Student: What chemical problem does this site pose for a nanobody?

Tutor: The target, a DUF6894 domain-containing protein from Rhizobiaceae, presents aliphatic and aromatic side chains interspersed with acidic ones. A binder has to cover the greasy surface without leaving nearby carboxylates cut off from water or polar partners. Every structure here is computed, and every verdict on binding is a prediction, not a measurement.

Student: Here are the chains, each numbered sequentially, without an antibody numbering scheme.

Target: MPHFYFNLVDHEGFSGGEEAYAFPDVATALVEAEIVLAEMALDGLPQGPLGRLEVEVLDEARVCVGKVSLELRRQIFP

Starting nanobody: QVQLVETGGGLVQPGGSLRLSCTASGFLFAYRRMTWYRQAPGKQRELVAVINAKGSRTNYTDSVRGRFTISRDNTKNMVYLQMNSLKPEDTAVYYCNVPYSDSWGQGTQVTVSS

Co-folded model of the target and the binder:
């Protein structure tokens, strides 16, 4: 079963990347990344110069195989 | 491949205490909220407590509020349920779970009787 690493960016900065997790394929690893992204949004909206929440999925060679992100856009109309 | 292993159940008298533990694997534990459920014989599984990924926000079903405390240790991939002032109606099999998973552990039996 292939292993993946997950690099995360939330409102507090960068985390993750140290542990490998087994998933049957990239699509399944991305589903986990999407759920984690949703959990991060519940804990804090993207703010500041980073501008987004992000989960990057890497293979065993540390090559990016997928990425999911959320951006909050606010527009006030006069 | 979500795996959940509950421990710490037992037989206690009314008013007693127990601490349940749950070891979790197969998902990004430190970034997922966790829950405790319980199921008494002949009843549906009911939510007991929930804790967010950071451990900073918790919530409880009304019947256990003030008596039970959920906590977690993200360095050990563990979630806990401290149960105080136990009552006979708390008798059930207790399960931890991670939302969006169909996988369940065997649970741990808690029996409160004289």
């Amino acid at each position: 079963m292939p292993h993946f690493y997950f690099n995360l960016v939330d409102h507090e900065g960068f985390s993750g990347g140290e542990e490998a997790y087994a998933f049957p394929d990239v699509a399944t690893a991305l589903v986990e990344a999407e759920i984690v992204l949703a959990e991060m949004a519940l804990d804090g909206l993207p703010q500041g110069p980073l501008g987004r929440l992000e989960v990057e999925v890497l293979d065993e060679a540390r090559v990016c195989v997928g990425k999911v992100s959320l951006e909050l856009r606010r527009q006030i109309f006069p | 491949q979500v795996q959940l292993v509950e421990t710490g159940g037992g037989l206690v008298q009314p008013g007693g205490s127990l601490r349940l533990s749950c070891t979790a694997s197969g998902f990004l534990f430190a970034y997922r909220r966790m829950t405790w459920y319980r199921q008494a014989p002949g009843k549906q599984r009911e939510l007991v407590a929930v804790i967010n990924a950071k451990g900073s926000r918790t919530n409880y079903t009304d019947s256990v509020r003030g008596r039970f405390t959920i906590s977690r240790d993200n360095t050990k991939n563990m979630v806990y349920l401290q149960m105080n002032s136990l009552k006979p109606e708390d008798t059930a099999v207790y399960y931890c779970n991670v939302p969006y998973s169909d996988s369940w552990g065997q649970g741990t039996q808690v029996t409160v009787s004289s």

What does the swap Y31Q do?

Tutor: The modelled interface deteriorates. Binder Tyr31, in CDR1, lies against the target's Leu8, Ser15 and Val36, and hydrogen bonds to Ser15 and the backbone of Gly16. Glutamine keeps the Leu8 and Val36 contacts but makes neither bond, perhaps because it lacks tyrosine's rigid reach.

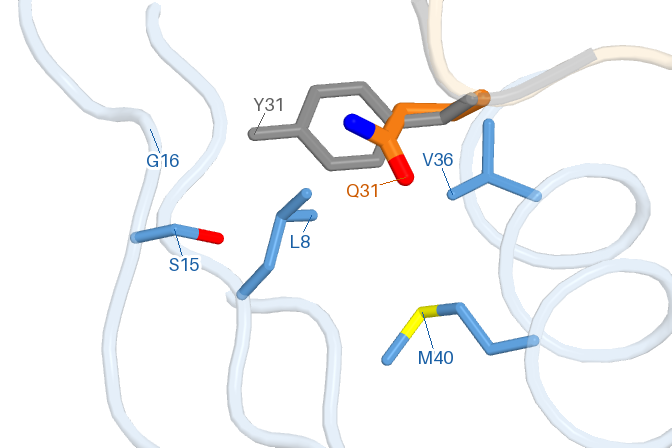
Y31Q beside target Leu8, Ser15, Gly16 and Val36, with the old side chain gray, the new one orange and target residues blue. In every panel, a dashed line is a polar contact in that particular model; the discussion ignores those that don't recur across predictions.

Student: What about L28F+Y31F+R57H?

Tutor: This candidate underperforms badly in silico. In the starting design, binder Leu28 of CDR1 nestles among target Phe6, Tyr21, Glu32 and Val36, while Arg57 of CDR2 forms a salt bridge with target Asp43. The swaps enlarge the leucine, remove Tyr31's hydroxyl and replace arginine with a shorter, mostly neutral residue. The complex cannot be placed reliably, and no single swap can be blamed.

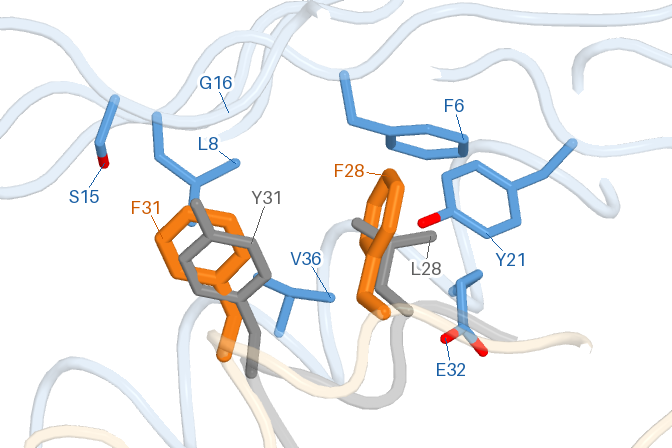
L28F and Y31F near target Phe6, Leu8, Tyr21 and Val36.

Student: And Y31F alone?

Tutor: It is computed to be unfavorable. Phenylalanine still meets target Leu8 and Val36, but the hydrogen bonds to Ser15 and Gly16 disappear. Since only a hydroxyl has been removed, that group probably helps anchor the ring at the polar edge of this greasy patch.

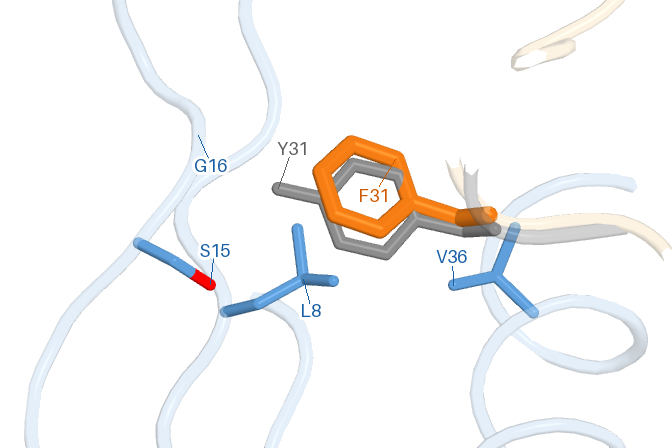
Y31F with target Leu8, Ser15, Gly16 and Val36.

Student: How does G26A fare?

Tutor: It underperforms in silico. Binder Gly26 in CDR1 only grazes target Phe23, and alanine makes no lasting contact. Further along the loop, Leu28 loses its backbone hydrogen bond to target Glu32, and the salt bridge to target Glu39 passes from Arg33 to Arg32. Glycine may permit a loop shape that alanine strains.

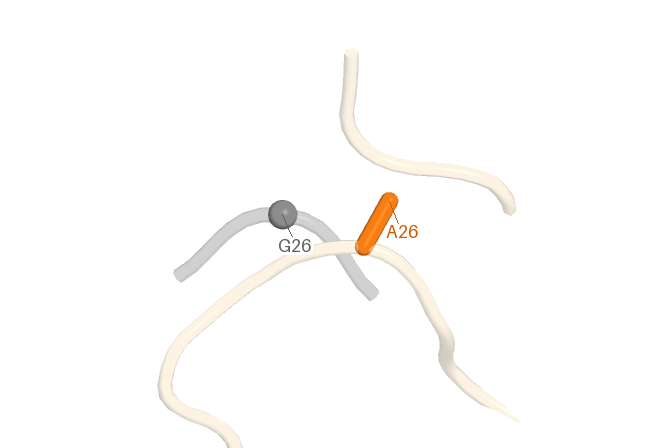
G26A, with no target residue near enough to draw.

Student: What happens with F27Y+Y31F+R32H?

Tutor: The modelled interface deteriorates sharply. All of these lie in CDR1, where Phe27 skims target Tyr21 and Glu32, and Arg32 pairs with Glu32 while leaning on target Ile35. Histidine is poorly suited to replacing that salt bridge, and Y31F is already unfavorable alone. Without a trustworthy arrangement of the complex, though, the loss cannot be apportioned.

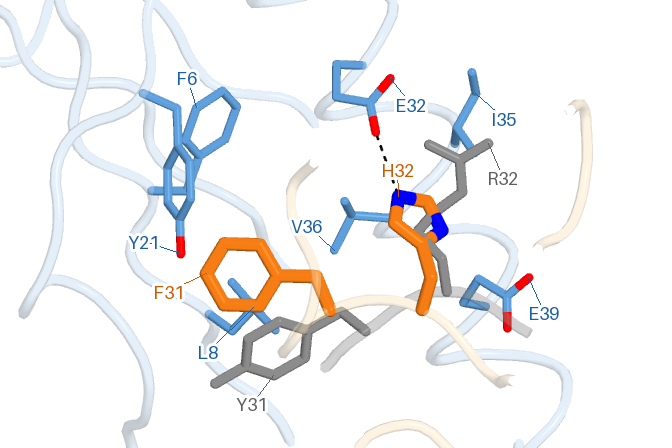
Y31F and R32H near target Leu8, Glu32, Ile35 and Val36.

Student: What does Y100G do in CDR3?

Tutor: That swap is computed to be unfavorable. Binder Tyr100 rests against Ile35 on the target's helix, and glycine has no side chain to offer there. The likely cost is lost hydrophobic cover, possibly along with a floppier loop.

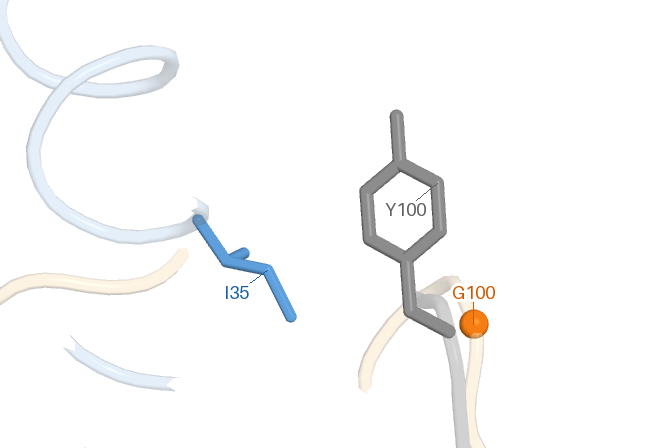
Y100G beside target Ile35.

Student: What about T58I in CDR2?

Tutor: The modelled interface improves, and this becomes the working design. Neither threonine nor isoleucine keeps contact with the target, but binder Leu28 now also reaches target Phe23. The effect is presumably indirect, and the contacts do not show how it arises.

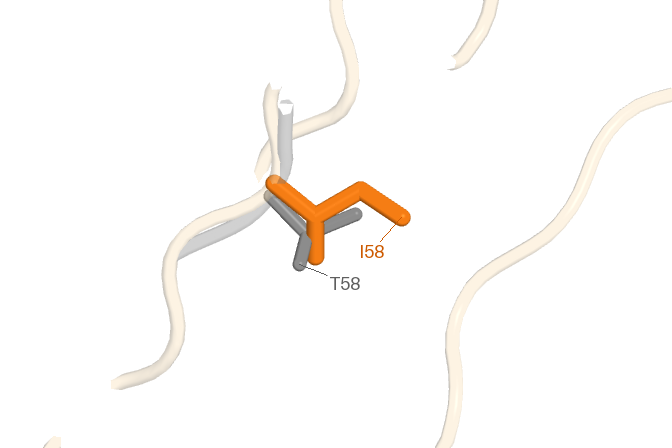
T58I, with no target residue close enough to show.

Student: And adding A30S?

Tutor: It underperforms the working design in silico. Position 30 in CDR1 has no persistent target contact as either alanine or serine, so the contacts leave this result unexplained.

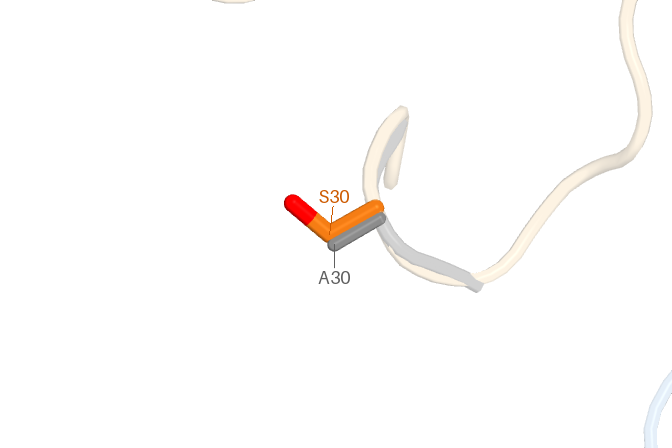
A30S, with no target residue within drawing range.

Student: How does Y31M compare?

Tutor: It is computed to be strongly unfavorable. Methionine keeps tyrosine's contacts with target Leu8 and Val36 and adds Phe6, but gives up the hydrogen bonds to Ser15 and Gly16. Binder Leu28 also loses Val36 and its backbone bond to Glu32, although Arg32 gains a salt bridge to Glu39. Extra greasy contact apparently cannot make up for the lost anchoring.

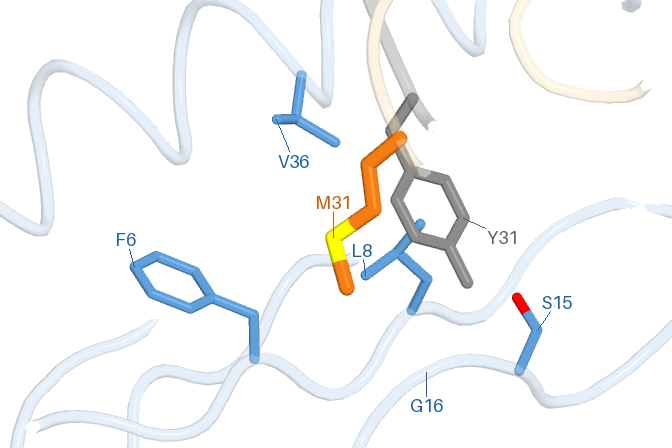
Y31M among target Phe6, Leu8, Ser15, Gly16 and Val36.

Student: What is the result of L28R?

Tutor: The modelled interface deteriorates severely. Binder Leu28 sits among target Phe6, Tyr21, Phe23, Glu32 and Val36, whereas the arginine candidate has no dependable placement. Despite the nearby glutamate, the pocket is mostly nonpolar, and a long, charged side chain probably fits it poorly.

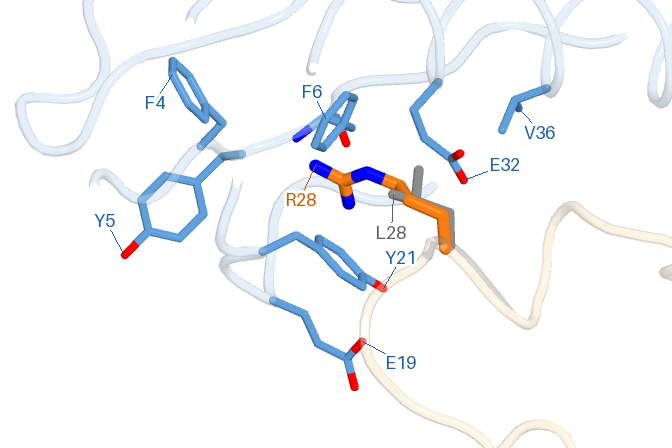
L28R laid onto the earlier design's pose, near target Phe6, Tyr21, Glu32 and Val36.

Student: What about A53F in CDR2?

Tutor: In silico, it underperforms by a wide margin. Binder Ala53 just brushes target Asp43, while phenylalanine presses against both Glu39 and Asp43. Binder Asn52 loses its hydrogen bond to Asp43, and Lys54 gives up a salt bridge with target Asp10 while gaining one with Asp43. The ring seems to crowd an acidic surface and disturb its polar partners.

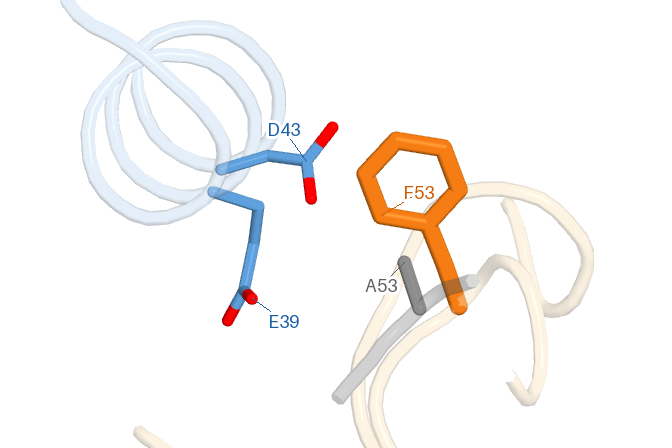
A53F next to target Glu39 and Asp43.

Student: And F27Y by itself?

Tutor: It is computed to be very unfavorable. Tyrosine keeps phenylalanine's glancing contact with target Tyr21 but not that with Glu32. Binder Leu28 loses Val36 and its backbone bond to Glu32, while Tyr31 trades its hydrogen bond to Ser15 for one to the target's Gly17 backbone. Phe27 may therefore matter mainly for how it seats CDR1.

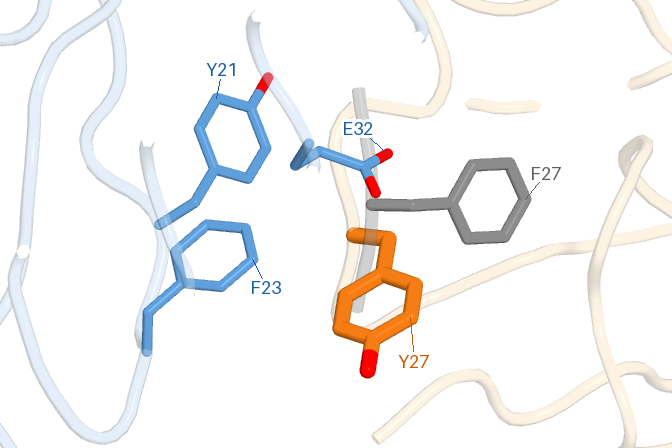
F27Y near target Tyr21, Phe23 and Glu32.

Student: How does L28Y fare?

Tutor: The modelled interface deteriorates greatly, and the binder's position becomes uncertain, so no new contacts can be trusted. Tyrosine might seem a natural partner for target Phe6, Tyr21 and Phe23. Like arginine, however, it is larger and more polar than leucine, which suggests that this pocket prefers something compact and nonpolar.

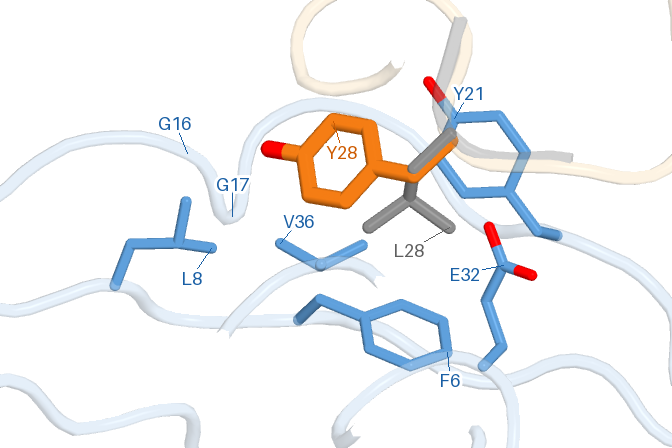
L28Y near target Phe6, Leu8, Tyr21 and Val36.

Student: What does Y31D do?

Tutor: It underperforms heavily in silico, with no reliable model of the complex. Where tyrosine covers target Leu8 and Val36 and reaches the Gly16 backbone, aspartate offers a short, charged side chain. Putting that charge against a greasy patch on an acidic face is probably costly.

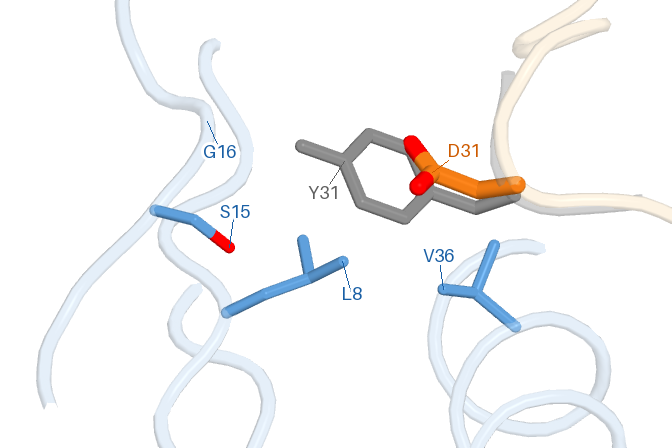
Y31D with target Leu8, Ser15, Gly16 and Val36.

Student: What about R33H in CDR1?

Tutor: The modelled interface deteriorates. Binder Arg33 forms a salt bridge with target Glu39, whereas histidine touches that glutamate and hydrogen bonds to it through both side chain and backbone. Arg32 takes over the salt bridge, and Tyr31 loses its bond to Ser15. With gains and losses mixed, the contacts offer no clear cause.

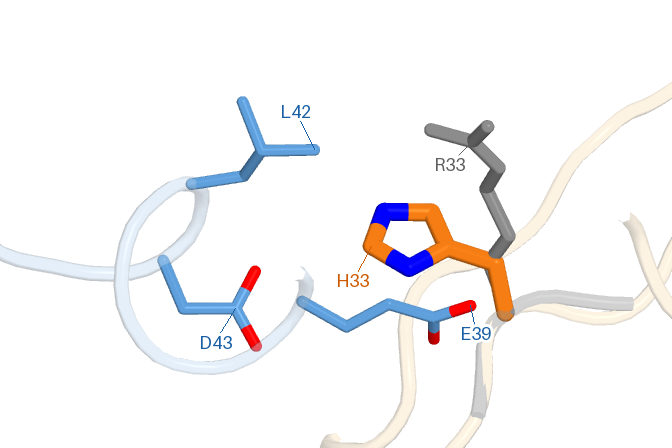
R33H beside target Glu39, Leu42 and Asp43.

Student: And Y31L?

Tutor: The swap is computed to be unfavorable. Leucine retains target Leu8 and Val36 but cannot supply tyrosine's hydrogen bonds. As with methionine, binder Leu28 loses Val36 and its backbone bond to Glu32, and here the Glu39 salt bridge also shifts from Arg33 to Arg32. The replacements at position 31 together suggest a need for a long ring with a polar tip.

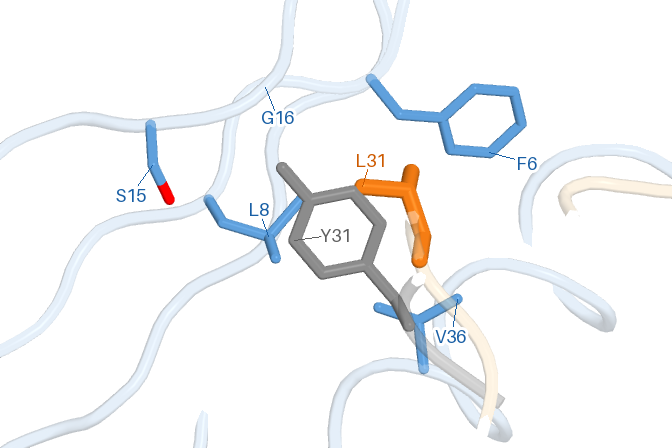
Y31L among target Phe6, Leu8, Ser15, Gly16 and Val36.

Student: What happens with R33D?

Tutor: It outperforms in silico and joins T58I in the working design. Aspartate gives up arginine's salt bridge and puts a like charge near target Glu39, though it touches that residue and hydrogen bonds to it through the backbone. Binder Arg32 now pairs with Glu39, Asn52 settles against Asp43, and Tyr31 loses its Ser15 bond. Much of this also occurs with histidine, so Arg32's new pairing cannot be the whole reason. The smaller side chain may let CDR2 sit closer, but that is speculative.

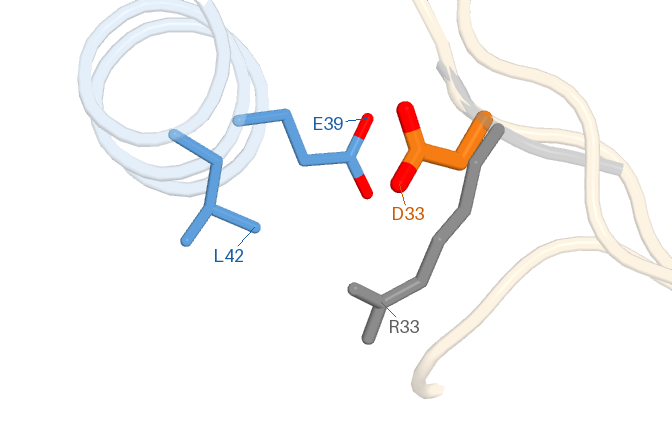
R33D beside target Glu39 and Leu42.

Student: What does S56T+P99A+S101Y do?

Tutor: The modelled interface improves, and the whole set enters the working design. Position 56 in CDR2 stays clear of the target, and in CDR3, Ala99 drops proline's faint contact with Glu39. Tyr101 lies against target Glu32 and hydrogen bonds to it, where serine had no regular contact, while Tyr100 extends to target Val31. Broader cover of the helix is a plausible reason, but no swap is isolated, so none gets individual credit.

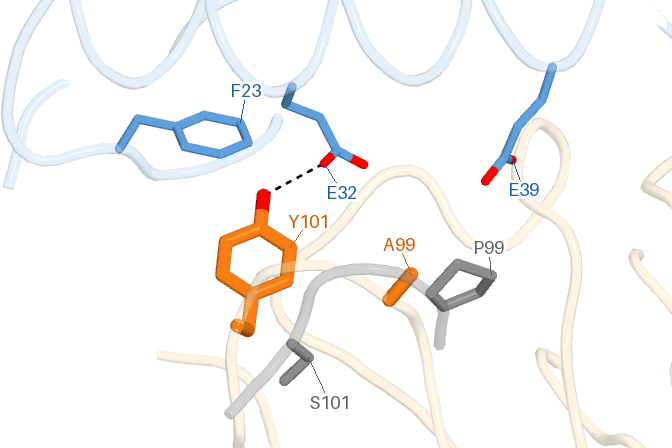
S101Y and P99A with target Phe23, Glu32 and Glu39.

Student: How does Y100L compare?

Tutor: It underperforms in silico. Binder Tyr100 spans target Val31 and Ile35, whereas leucine reaches only Ile35, and binder Arg32 loses its close packing with Glu32. Taken with the glycine result, this suggests that the helix surface suits a broad side chain.

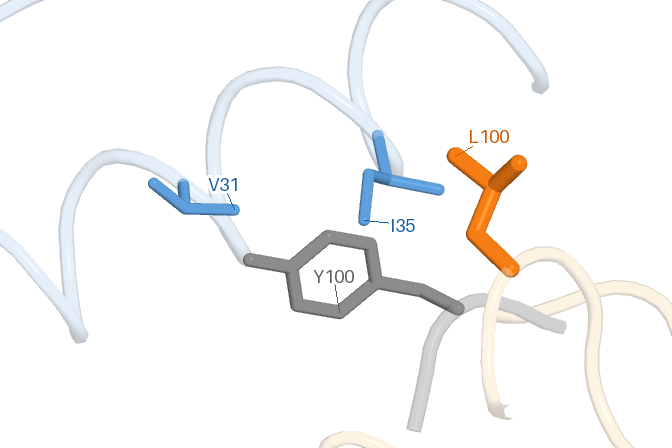
Y100L beside target Val31 and Ile35.

Student: Which design comes out best overall?

Tutor: The one carrying R33D+S56T+T58I+P99A+S101Y. It far outperforms the starting nanobody in silico, and its interface is predicted with confidence.

Final nanobody: QVQLVETGGGLVQPGGSLRLSCTASGFLFAYRDMTWYRQAPGKQRELVAVINAKGTRINYTDSVRGRFTISRDNTKNMVYLQMNSLKPEDTAVYYCNVAYYDSWGQGTQVTVSS

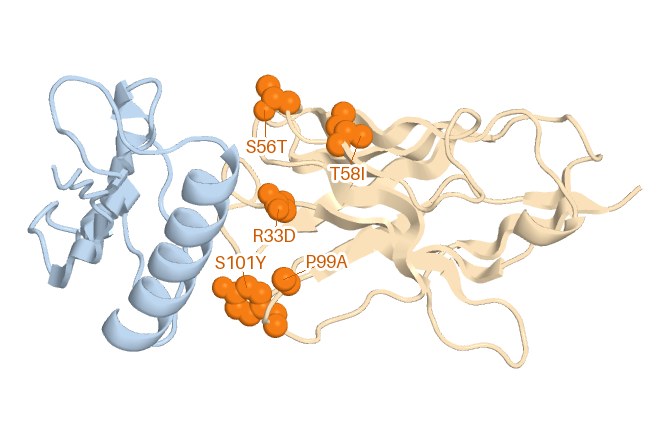
The whole final complex, with the target pale blue, the binder pale orange and side chains that differ from the start as orange spheres.

Student: So what does this target want from a binder?

Tutor: The predictions favor a compact, nonpolar Leu28 in the target pocket lined by Phe6, Tyr21, Phe23 and Val36, with its backbone bonded to Glu32. They favor tyrosine at binder position 31, covering Leu8 and Val36 and reaching the Gly16 backbone, while its bond to Ser15 appears dispensable. In CDR3, they favor a broad Tyr100 over target Val31 and Ile35, with Tyr101 meeting Glu32 in the best model.

Around that core, the best model answers the target's acids with polar partners: binder Arg32 for Glu32 and Glu39, Lys54 for Asp10 and Glu12, and Asn52 and Arg57 for Asp43. None of these is swapped alone, so their individual worth is uncertain. Positive charge is not needed everywhere, since aspartate is preferred to arginine and histidine at binder position 33. Isoleucine is also favored at 58, without touching the target.

The predictions argue against larger, more polar residues at binder position 28, against replacing Tyr31 or shrinking Tyr100, and against a bulky ring at 53. They also favor keeping Gly26, Phe27 and Ala30, where even small changes are computed to cost something despite little or no direct contact with the target.